# Side-chain changes in a minibinder against a Legionellales adenylyltransferase

The starting design is a helical minibinder of 94 residues that rests its first and fourth helices against a probable nicotinate-nucleotide adenylyltransferase from Legionellales. All structures and shifts in binding described here come from computation, not experiment.

Target: MNNLIIYGGTFDPIHCGHLAIARHIQTLCHFDRFVFLPCQQNILKNRPSASAVNRVHMIELGLNEYNLNPDIFKIDTREIIRQTPSYMVKTLEDFRAKLGNDLPITLLLGADCLKHLSSWYQWQKLITLGNLLIIDRPHSATPDKSITTFLKPFVTGDLSTLLTKTKKYVCFYNAGRYDISSTNIRHAIKSNDKKHIYLPKTVFEYIKIHQLYC

Starting design: NEERIRSLRERIEEIFELAIIFIGRRNDSDIIRIEKLYEKGSPRSLKEIVDEMKELLEKNGIDEDDRDIYLDVLEELIEELNEVEEEDRRRRRR

Folding the sequences together gives this model.
Amino acid sequence: MNNLIIYGGTFDPIHCGHLAIARHIQTLCHFDRFVFLPCQQNILKNRPSASAVNRVHMIELGLNEYNLNPDIFKIDTREIIRQTPSYMVKTLEDFRAKLGNDLPITLLLGADCLKHLSSWYQWQKLITLGNLLIIDRPHSATPDKSITTFLKPFVTGDLSTLLTKTKKYVCFYNAGRYDISSTNIRHAIKSNDKKHIYLPKTVFEYIKIHQLYC
Amino acid sequence: NEERIRSLRERIEEIFELAIIFIGRRNDSDIIRIEKLYEKGSPRSLKEIVDEMKELLEKNGIDEDDRDIYLDVLEELIEELNEVEEEDRRRRRR
């Protein structure tokens, strides 16, 4: 293994947008390992949310339905099995401790994550641990100028850099029409609105069988 | 402390279910055996399941570091559960 990319998220549920982005990025870049990293669910209010077990099941079903190679596409459950709050900087430190300081590691972020990146614990340290691939989606909010100013020296237009450079590079990529939201999907399921439910067939059947999001 | 014991058991069960999903991409018959042991739910049978999962994870070529982290967390939670349950028994005898 000569490089890896990490796709973090709640995946509540995983949807066609997540899987299409992952397939598209892999077709362009050919990372040796593509890691889905589901986050520990935050229990604050009476909002509906699938359990970690159900979310991991749905990721597995999505990967299988999209025929994503299981030797490349992995699920890492370390954030789920921890009882401490999830900090992406700590997760990247764990990957560095395990894999060494010379391996290219890329963190894949949606543009909505970029909007709030400065609220993440020690967020400026992320670029010292790996590279960032930022997916720009339609109707994404403008990020905080302090974030874009901080990242600007690291920006490159060459995605191939992510395969060979250990850290300190930022790529922006316009993923096009992957404007699909887990929040909107959960709302559509709760309201029994079948329009715009962009889920793999096996994931949608899983949701129905386990009565999730209703 | 009843809430803490219930939380630990629920967390242990969640980790077993996650381990079974992870193994299940590779083997069916061994998963069925582990699921039957898991359904018993006692601290003794949970310890047997950890031993069985360790062997299955080693046998099935899952990434060694992920396997070890997974089993270490599970063993730690089972030890914590046993300590809390024993402390609770001592308080009830007084």

The binder's first helix lies across the target's Val53, Val56 and His57, and both helices meet the target's Ile81. Each variant is made from the baseline, the best design so far, and compared with it. Residues belong to the binder unless marked as the target's.

## 1. Positions 14 and 25

Glu14, against the target's Val53, changes to Trp, and Arg25, a loop residue with no steady contact, to His. Which way does predicted binding move?

It deteriorates, and the model cannot place the binder reliably. The bulky indole may fit poorly at 14, though the loop change could also contribute.

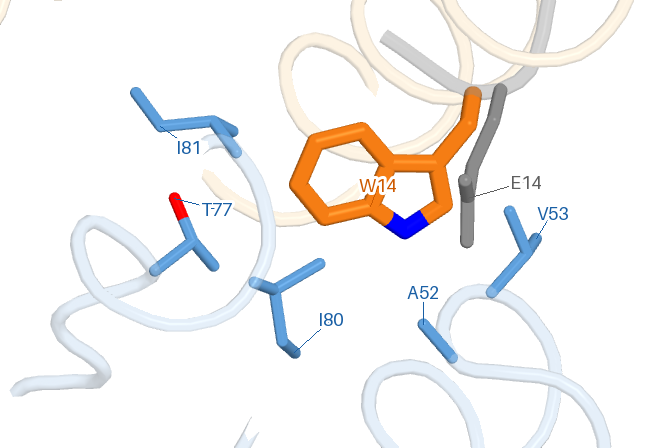
Glu14 to Trp, overlaid on the baseline pose near target Val53 and Ile81, with the old side chain gray, the new one orange and target residues blue. Dashes in these pictures mark polar contacts in a single prediction; only those that persist from model to model count as bonds in the text.

## 2. Positions 11, 66, 70 and 73

Arg11, which hydrogen-bonds to the target's backbone from Ile80 to Arg82, changes to Gly. Asp66, near the target's like-charged Asp76, goes to Asn. Tyr70 to Phe and Val73 to Gln alter two contacts with target Ile81. Is affinity likely to rise or fall?

It is predicted to fall, with no dependable pose. Losing the side chain at 11 and putting an amide against isoleucine may outweigh any relief of charge repulsion.

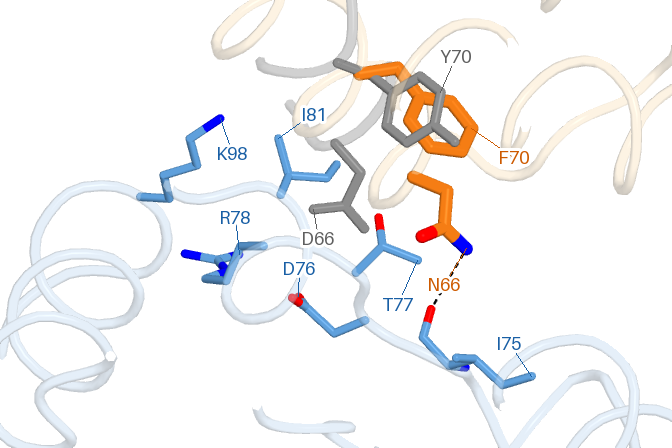
Asp66 to Asn and Tyr70 to Phe, with target Asp76 and Ile81.

## 3. Positions 11 and 24

Arg11 changes to Trp at the target's Ile80 to Arg82 stretch, and Gly24, in a loop without steady contact, to Lys. Would dropping this variant mean missing a better binder?

No, predicted binding declines and the pose is uncertain. Glycine allows backbone angles that lysine disfavors, so the loop may suffer, but the pair cannot convict either change.

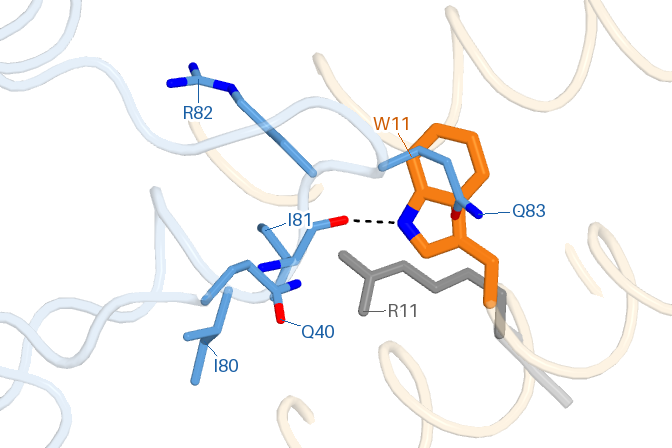
Arg11 to Trp, with target Ile81, Arg82 and Gln83.

## 4. Positions 17 and 70

Glu17, on the target's Val53, changes to Leu, and Tyr70, on its Ile81, to Asp. What happens to modelled binding?

It weakens, and no clear placement emerges. Aspartate puts a charge where a ring covered a hydrophobic side chain, a plausible cost, although Leu17 may share the blame.

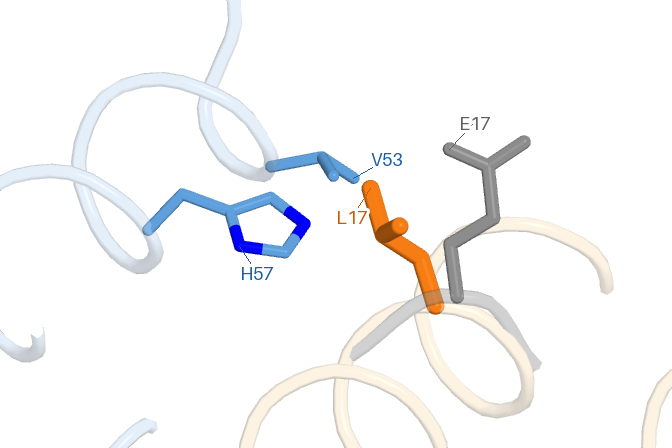
Glu17 to Leu, overlaid on the baseline pose beside target Val53 and His57.

## 5. Positions 18, 65 and 73

Leu18, touching the target's Val53 and Val56, changes to Phe. Asp65, against target Lys98, also goes to Phe, and Val73, against target Ile81, to Ile. Is this likely to gain or lose affinity?

A loss is expected, and the binding position is unresolved. All three side chains grow, so crowding may offset the added hydrophobic surface.

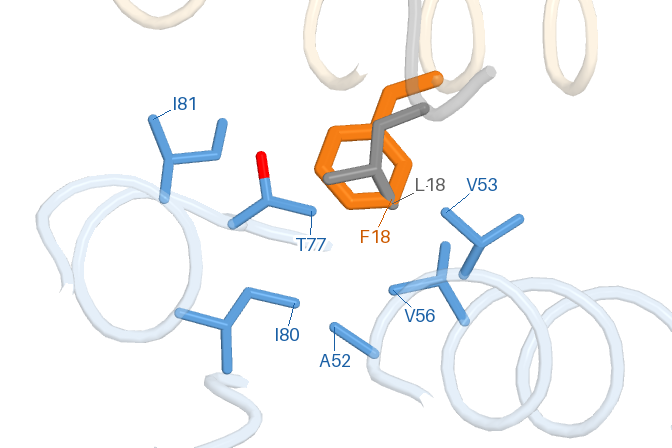
Leu18 to Phe, with target Val53, Val56 and Ile81.

## 6. Positions 21 and 65

Ile21, against the target's Val56 and His57, changes to Val, and Asp65, against its Lys98, to Glu. Would skipping this variant forfeit an improvement?

No, it is predicted to bind about the same. Val21 meets target Val56, Glu60 and Ile75, while Glu65 only grazes target Lys98. Leu18 gains contacts with target Thr77 and Ile81, and Asp66 leaves the target's Asp76. These conservative changes seem to trade contacts evenly, and the starting design remains the baseline.

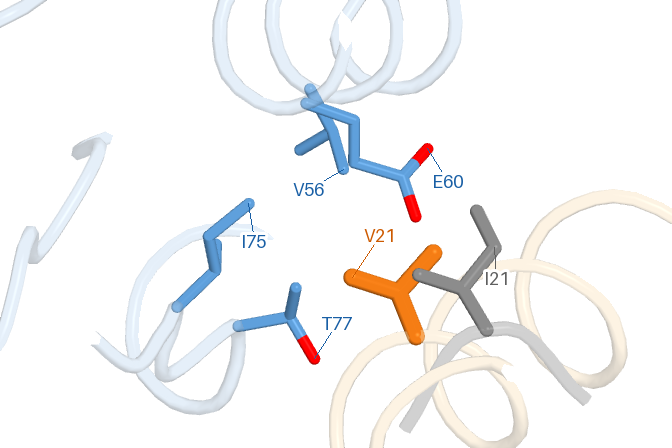
Ile21 to Val, with the old binder overlaid on the new pose beside target Val56, Glu60 and Ile75.

## 7. Positions 11, 14, 29 and 70

Arg11, bonded to the target's backbone around Ile81, changes to Trp, and Glu14, on target Val53, to Lys. Ser29, with no steady contact, goes to Arg, and Tyr70, on target Ile81, to Phe. In which direction does binding shift?

Predicted binding improves greatly, and all four changes enter the baseline. Trp11 hydrogen-bonds to the target's Ile81 backbone and lies against its Arg82 and Gln83. Lys14 bonds to the backbone of target Ile80 and Arg82. Phe70 stays on target Ile81, and Arg29 makes no steady contact.

Lysine's amino group suits backbone carbonyls as glutamate cannot, so it may take over Arg11's job while the indole adds packing. That could explain why Trp11 fares differently in variant 3, though no change is isolated. Elsewhere, Ser7 bonds to target Gln83, Leu18 reaches target Ile81, Phe22 meets target Thr77, and the repulsion at Asp66 disappears.

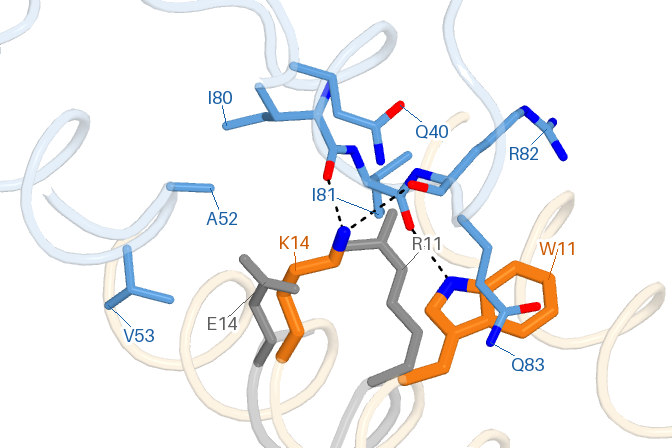
Glu14 to Lys and Arg11 to Trp, with target Ile80, Ile81, Arg82 and Gln83.

## 8. Positions 7, 17, 18 and 35

Ser7, hydrogen-bonded to the target's Gln83, changes to Gly. Glu17, on target Val53, goes to Gln, and Leu18, on target Val53, Val56 and Ile81, to Ile. Glu35, without steady contact, goes to Asp. Is affinity likely to grow or shrink?

It shrinks sharply in the prediction, leaving no trustworthy pose. Glycine removes a hydrogen-bonding side chain, and both it and aspartate are poor helix formers, so positions 7 and 35 are plausible culprits.

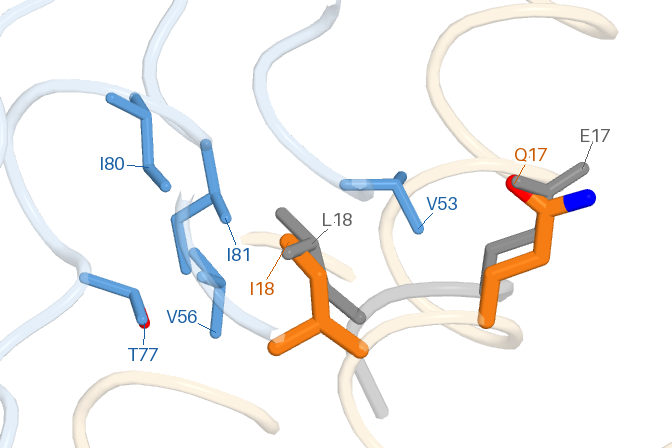
Leu18 to Ile and Glu17 to Gln, with target Val53, Val56 and Ile81.

## 9. Positions 21, 22, 66 and 76

Ile21, on target Val56 and His57, changes to Thr, and Phe22, on target Ile75 and Thr77, to Gln. Asp66, grazing target Ile75, goes to Tyr, and Glu76, salt-bridged to target Arg82, to Met. Would discarding this variant cost us a stronger binder?

No, computed binding is far worse, with no settled placement. Two neighboring hydrophobic contacts turn polar, which probably undermines the first helix's grip.

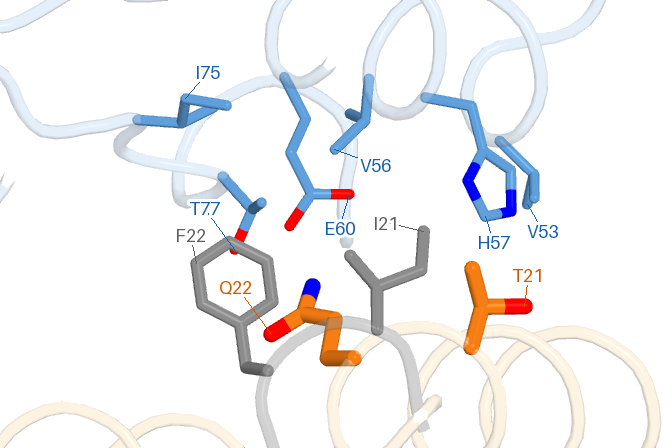
Ile21 to Thr and Phe22 to Gln, overlaid on the baseline pose near target Val56, His57, Ile75 and Thr77.

## 10. Positions 17 and 70

Glu17, beside the target's Val53, changes to Arg, and Phe70, against its Ile81, to Pro. How does predicted binding respond?

It deteriorates severely, and the pose is unreliable. Proline removes the ring and lacks the backbone NH a helix needs, making it the likelier cause.

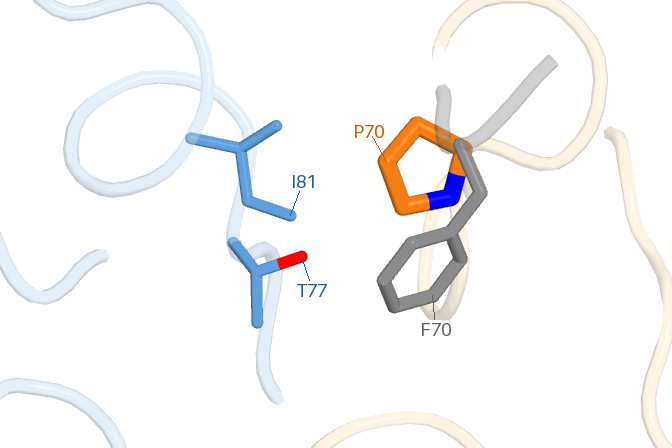
Phe70 to Pro, with target Thr77 and Ile81.

## 11. Positions 17, 22, 69 and 70

Glu17, on target Val53, changes to His, and Phe22, on target Ile75 and Thr77, to Lys. Ile69, on target Arg78 and Ile81, goes to Phe, and Phe70, also on that isoleucine, to Glu. Should we expect more affinity or less?

Much less is predicted, and the model finds no convincing pose. Charges replace both aromatic contacts, and burying them would probably be costly.

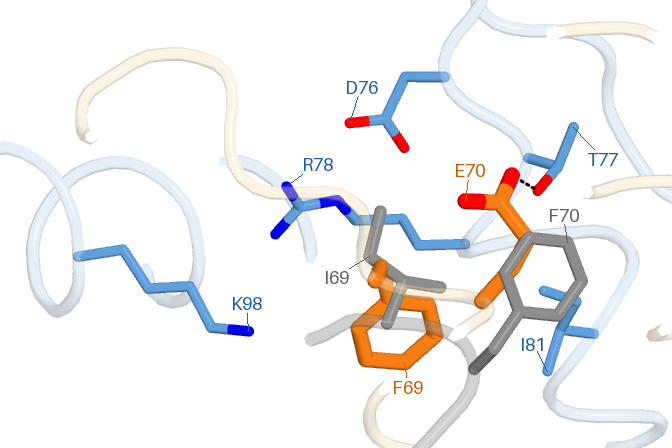
Ile69 to Phe and Phe70 to Glu, with target Arg78 and Ile81.

## 12. Positions 11, 17 and 68

Trp11, along the target's Ile81 to Gln83, changes to Ala. Glu17, on target Val53, goes to Lys, and Asp68, salt-bridged to target Lys98, to Ser. Would leaving this out overlook a better binder?

No, predicted binding drops steeply and the placement is doubtful. Alanine cannot supply the indole's surface or hydrogen bond, and the lost salt bridge may add to the damage.

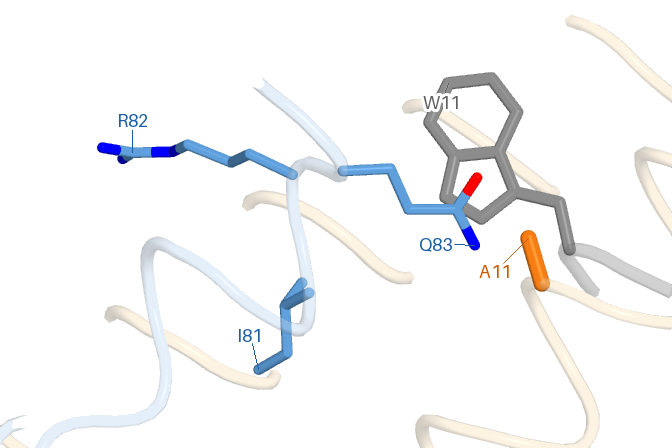
Trp11 to Ala, with target Ile81, Arg82 and Gln83.

## 13. Positions 21, 68, 72 and 76

Ile21, on target Val56 and His57, changes to Met. Asp68 to Met and Glu76 to Asp alter the partners of target Lys98 and Arg82, respectively. Asp72, with no steady contact, goes to Thr. Does binding go up or down?

Far down, by prediction, with no firm pose. The fourth helix loses two acids and shortens a third, perhaps weakening its match to these basic residues. Flexible Met21 may also pack less well.

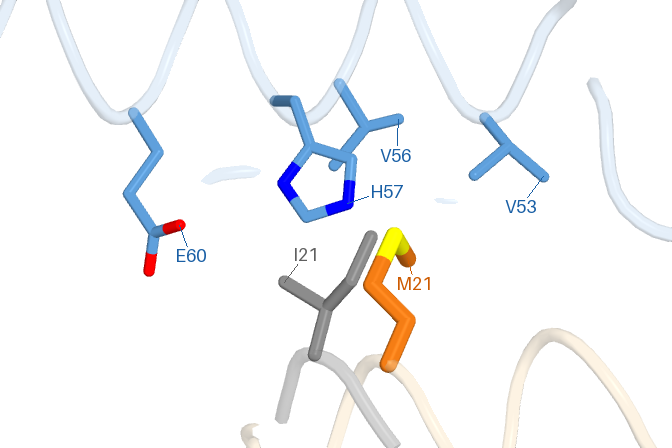
Ile21 to Met, overlaid on the baseline pose near target Val56 and His57.

## 14. Positions 4, 14, 22 and 73

Arg4, without steady contact, changes to Glu, as does Lys14, which bonds to the backbone of target Ile80 and Arg82. Phe22, on target Ile75 and Thr77, goes to Leu, and Val73, on target Ile81 and Arg82, to Ala. Is a gain or a loss of affinity likelier?

A large loss is predicted, with the binder's position uncertain. Glu14 cannot donate hydrogen bonds to carbonyls, and Trp11 now lacks a lysine partner, as in variant 3. Leu22 is another suspect.

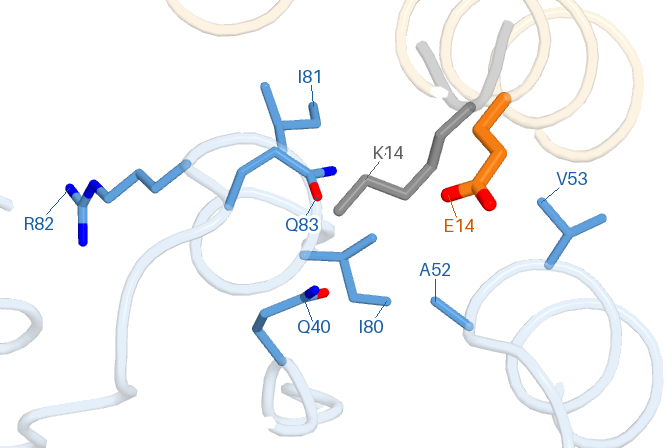
Lys14 to Glu, with target Ile80, Ile81 and Arg82.

## 15. Positions 22, 70 and 88

Phe22, on target Ile75 and Thr77, and Phe70, on target Ile81, each change to Leu. Asp88, with no steady contact, goes to Glu. Would setting this variant aside sacrifice better binding?

No, modelled binding is much poorer and yields no reliable pose. Leucine is still hydrophobic, which suggests that ring size or shape matters at one or both sites.

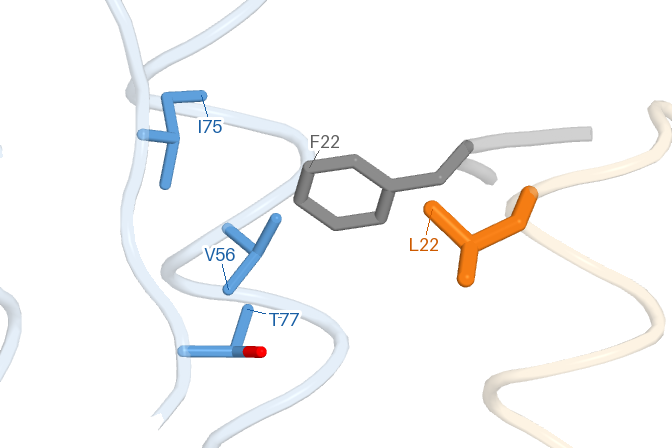
Phe22 to Leu, overlaid on the baseline pose near target Ile75 and Thr77.

## 16. Positions 28 and 68

Asp28, without steady contact, changes to Arg, and Asp68, salt-bridged to the target's Lys98, to Glu. What is the effect on predicted binding?

It improves, and both changes join the baseline. Glu68 touches target Lys98 without the salt bridge, and Arg28 makes no steady contact. Phe22 gains target Val56, while Val73 loses target Arg82. These contacts do not explain the gain, though both new residues generally favor helices more than aspartate does.

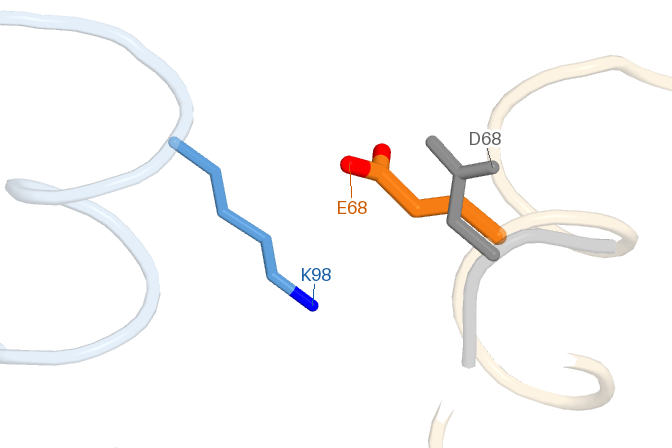
Asp68 to Glu, with target Lys98.

## 17. Positions 11, 15, 21 and 68

Trp11, at target Ile81 and Gln83, changes to Thr, and Ile15, on target Ile81, to Tyr. Ile21, on target Val56 and His57, goes to Ser, and Glu68, on target Lys98, to Tyr. Is affinity likely to increase or decrease?

A steep decrease is predicted, with no credible placement. Small polar residues at 11 and 21 probably strip packing from both ends of the first helix's contact face.

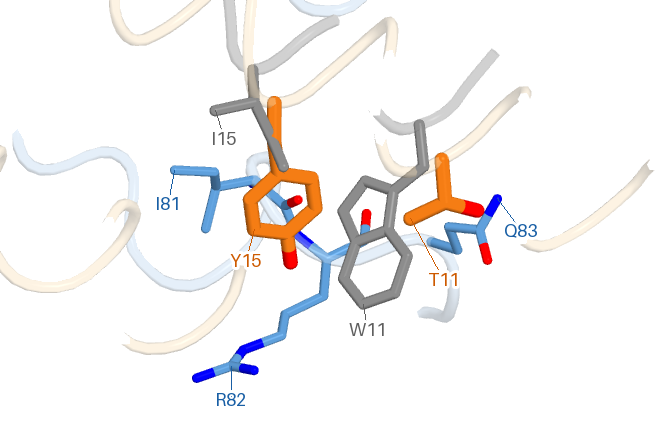
Trp11 to Thr and Ile15 to Tyr, overlaid on the baseline pose near target Ile81 and Gln83.

## 18. Positions 17, 18 and 73

Glu17, on target Val53, changes to Gln. Leu18, on target Val53, Val56 and Ile81, goes to Ile, and Val73, on target Ile81, to Ala. Would dropping this variant mean missing a better binder?

Yes, it is predicted to bind better and becomes the baseline. Gln17 and Ala73 keep their positions' contacts, while Ile18 touches target Ala52, Val53, Thr77 and Ile81. Lys14 also reaches target Ala52, although Phe22 leaves target Val56 and Glu76 loses its salt bridge to target Arg82.

Isoleucine's branching may suit this hollow, but the credit cannot be divided. All three changes appear earlier in variant 8 or 14, so those losses likely reflect their companions or the different baseline.

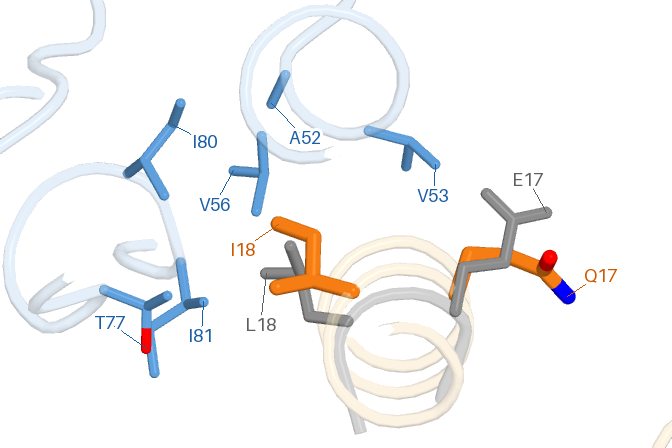
Leu18 to Ile and Glu17 to Gln, with target Ala52, Val53, Thr77 and Ile81.

## The resulting design

Variant 18, which carries the changes from variants 7 and 16 as well as its own, is the best overall. Its modelled interface is confident, and its predicted binding is far better than the starting design's.

Final design: NEERIRSLREWIEKIFQIAIIFIGRRNRRDIIRIEKLYEKGSPRSLKEIVDEMKELLEKNGIDEDDREIFLDALEELIEELNEVEEEDRRRRRR

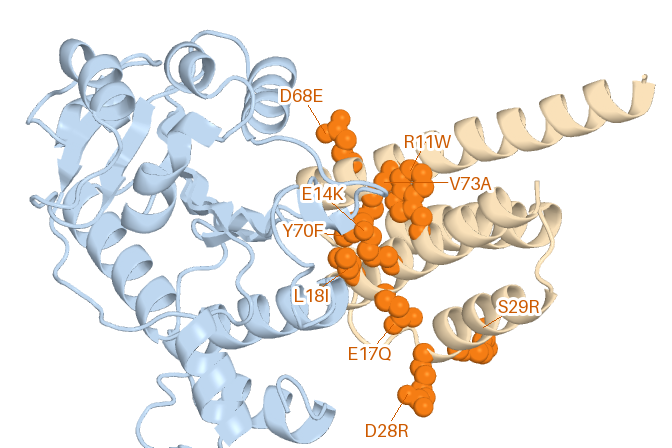
The final complex, with the target pale blue, the binder pale orange and side chains that differ from the start as orange spheres.

## What the target wants

The predictions favor a hydrophobic collar around the target's Ile81, formed by Ile18, Ile69, Phe70 and Ala73. Beside it, they favor a large aromatic residue at 11 paired with lysine at 14, both hydrogen-bonding to the target's backbone. Along the first helix, Gln17 covers target Val53, a branched aliphatic residue at 21 covers target Val56, and Phe22 covers target Ile75 and Thr77. At the rim, Asp63, Asp65 and Asp72 form salt bridges with target Lys74, Arg33 and Lys98, respectively.

The predictions disfavor small residues at 11, an acid at 14 alongside Trp11, polar residues at 21, loss of the rings at 22 and 70, and glycine or proline within the contacting helices. Because every variant combines changes, these preferences are inferences from groups of substitutions.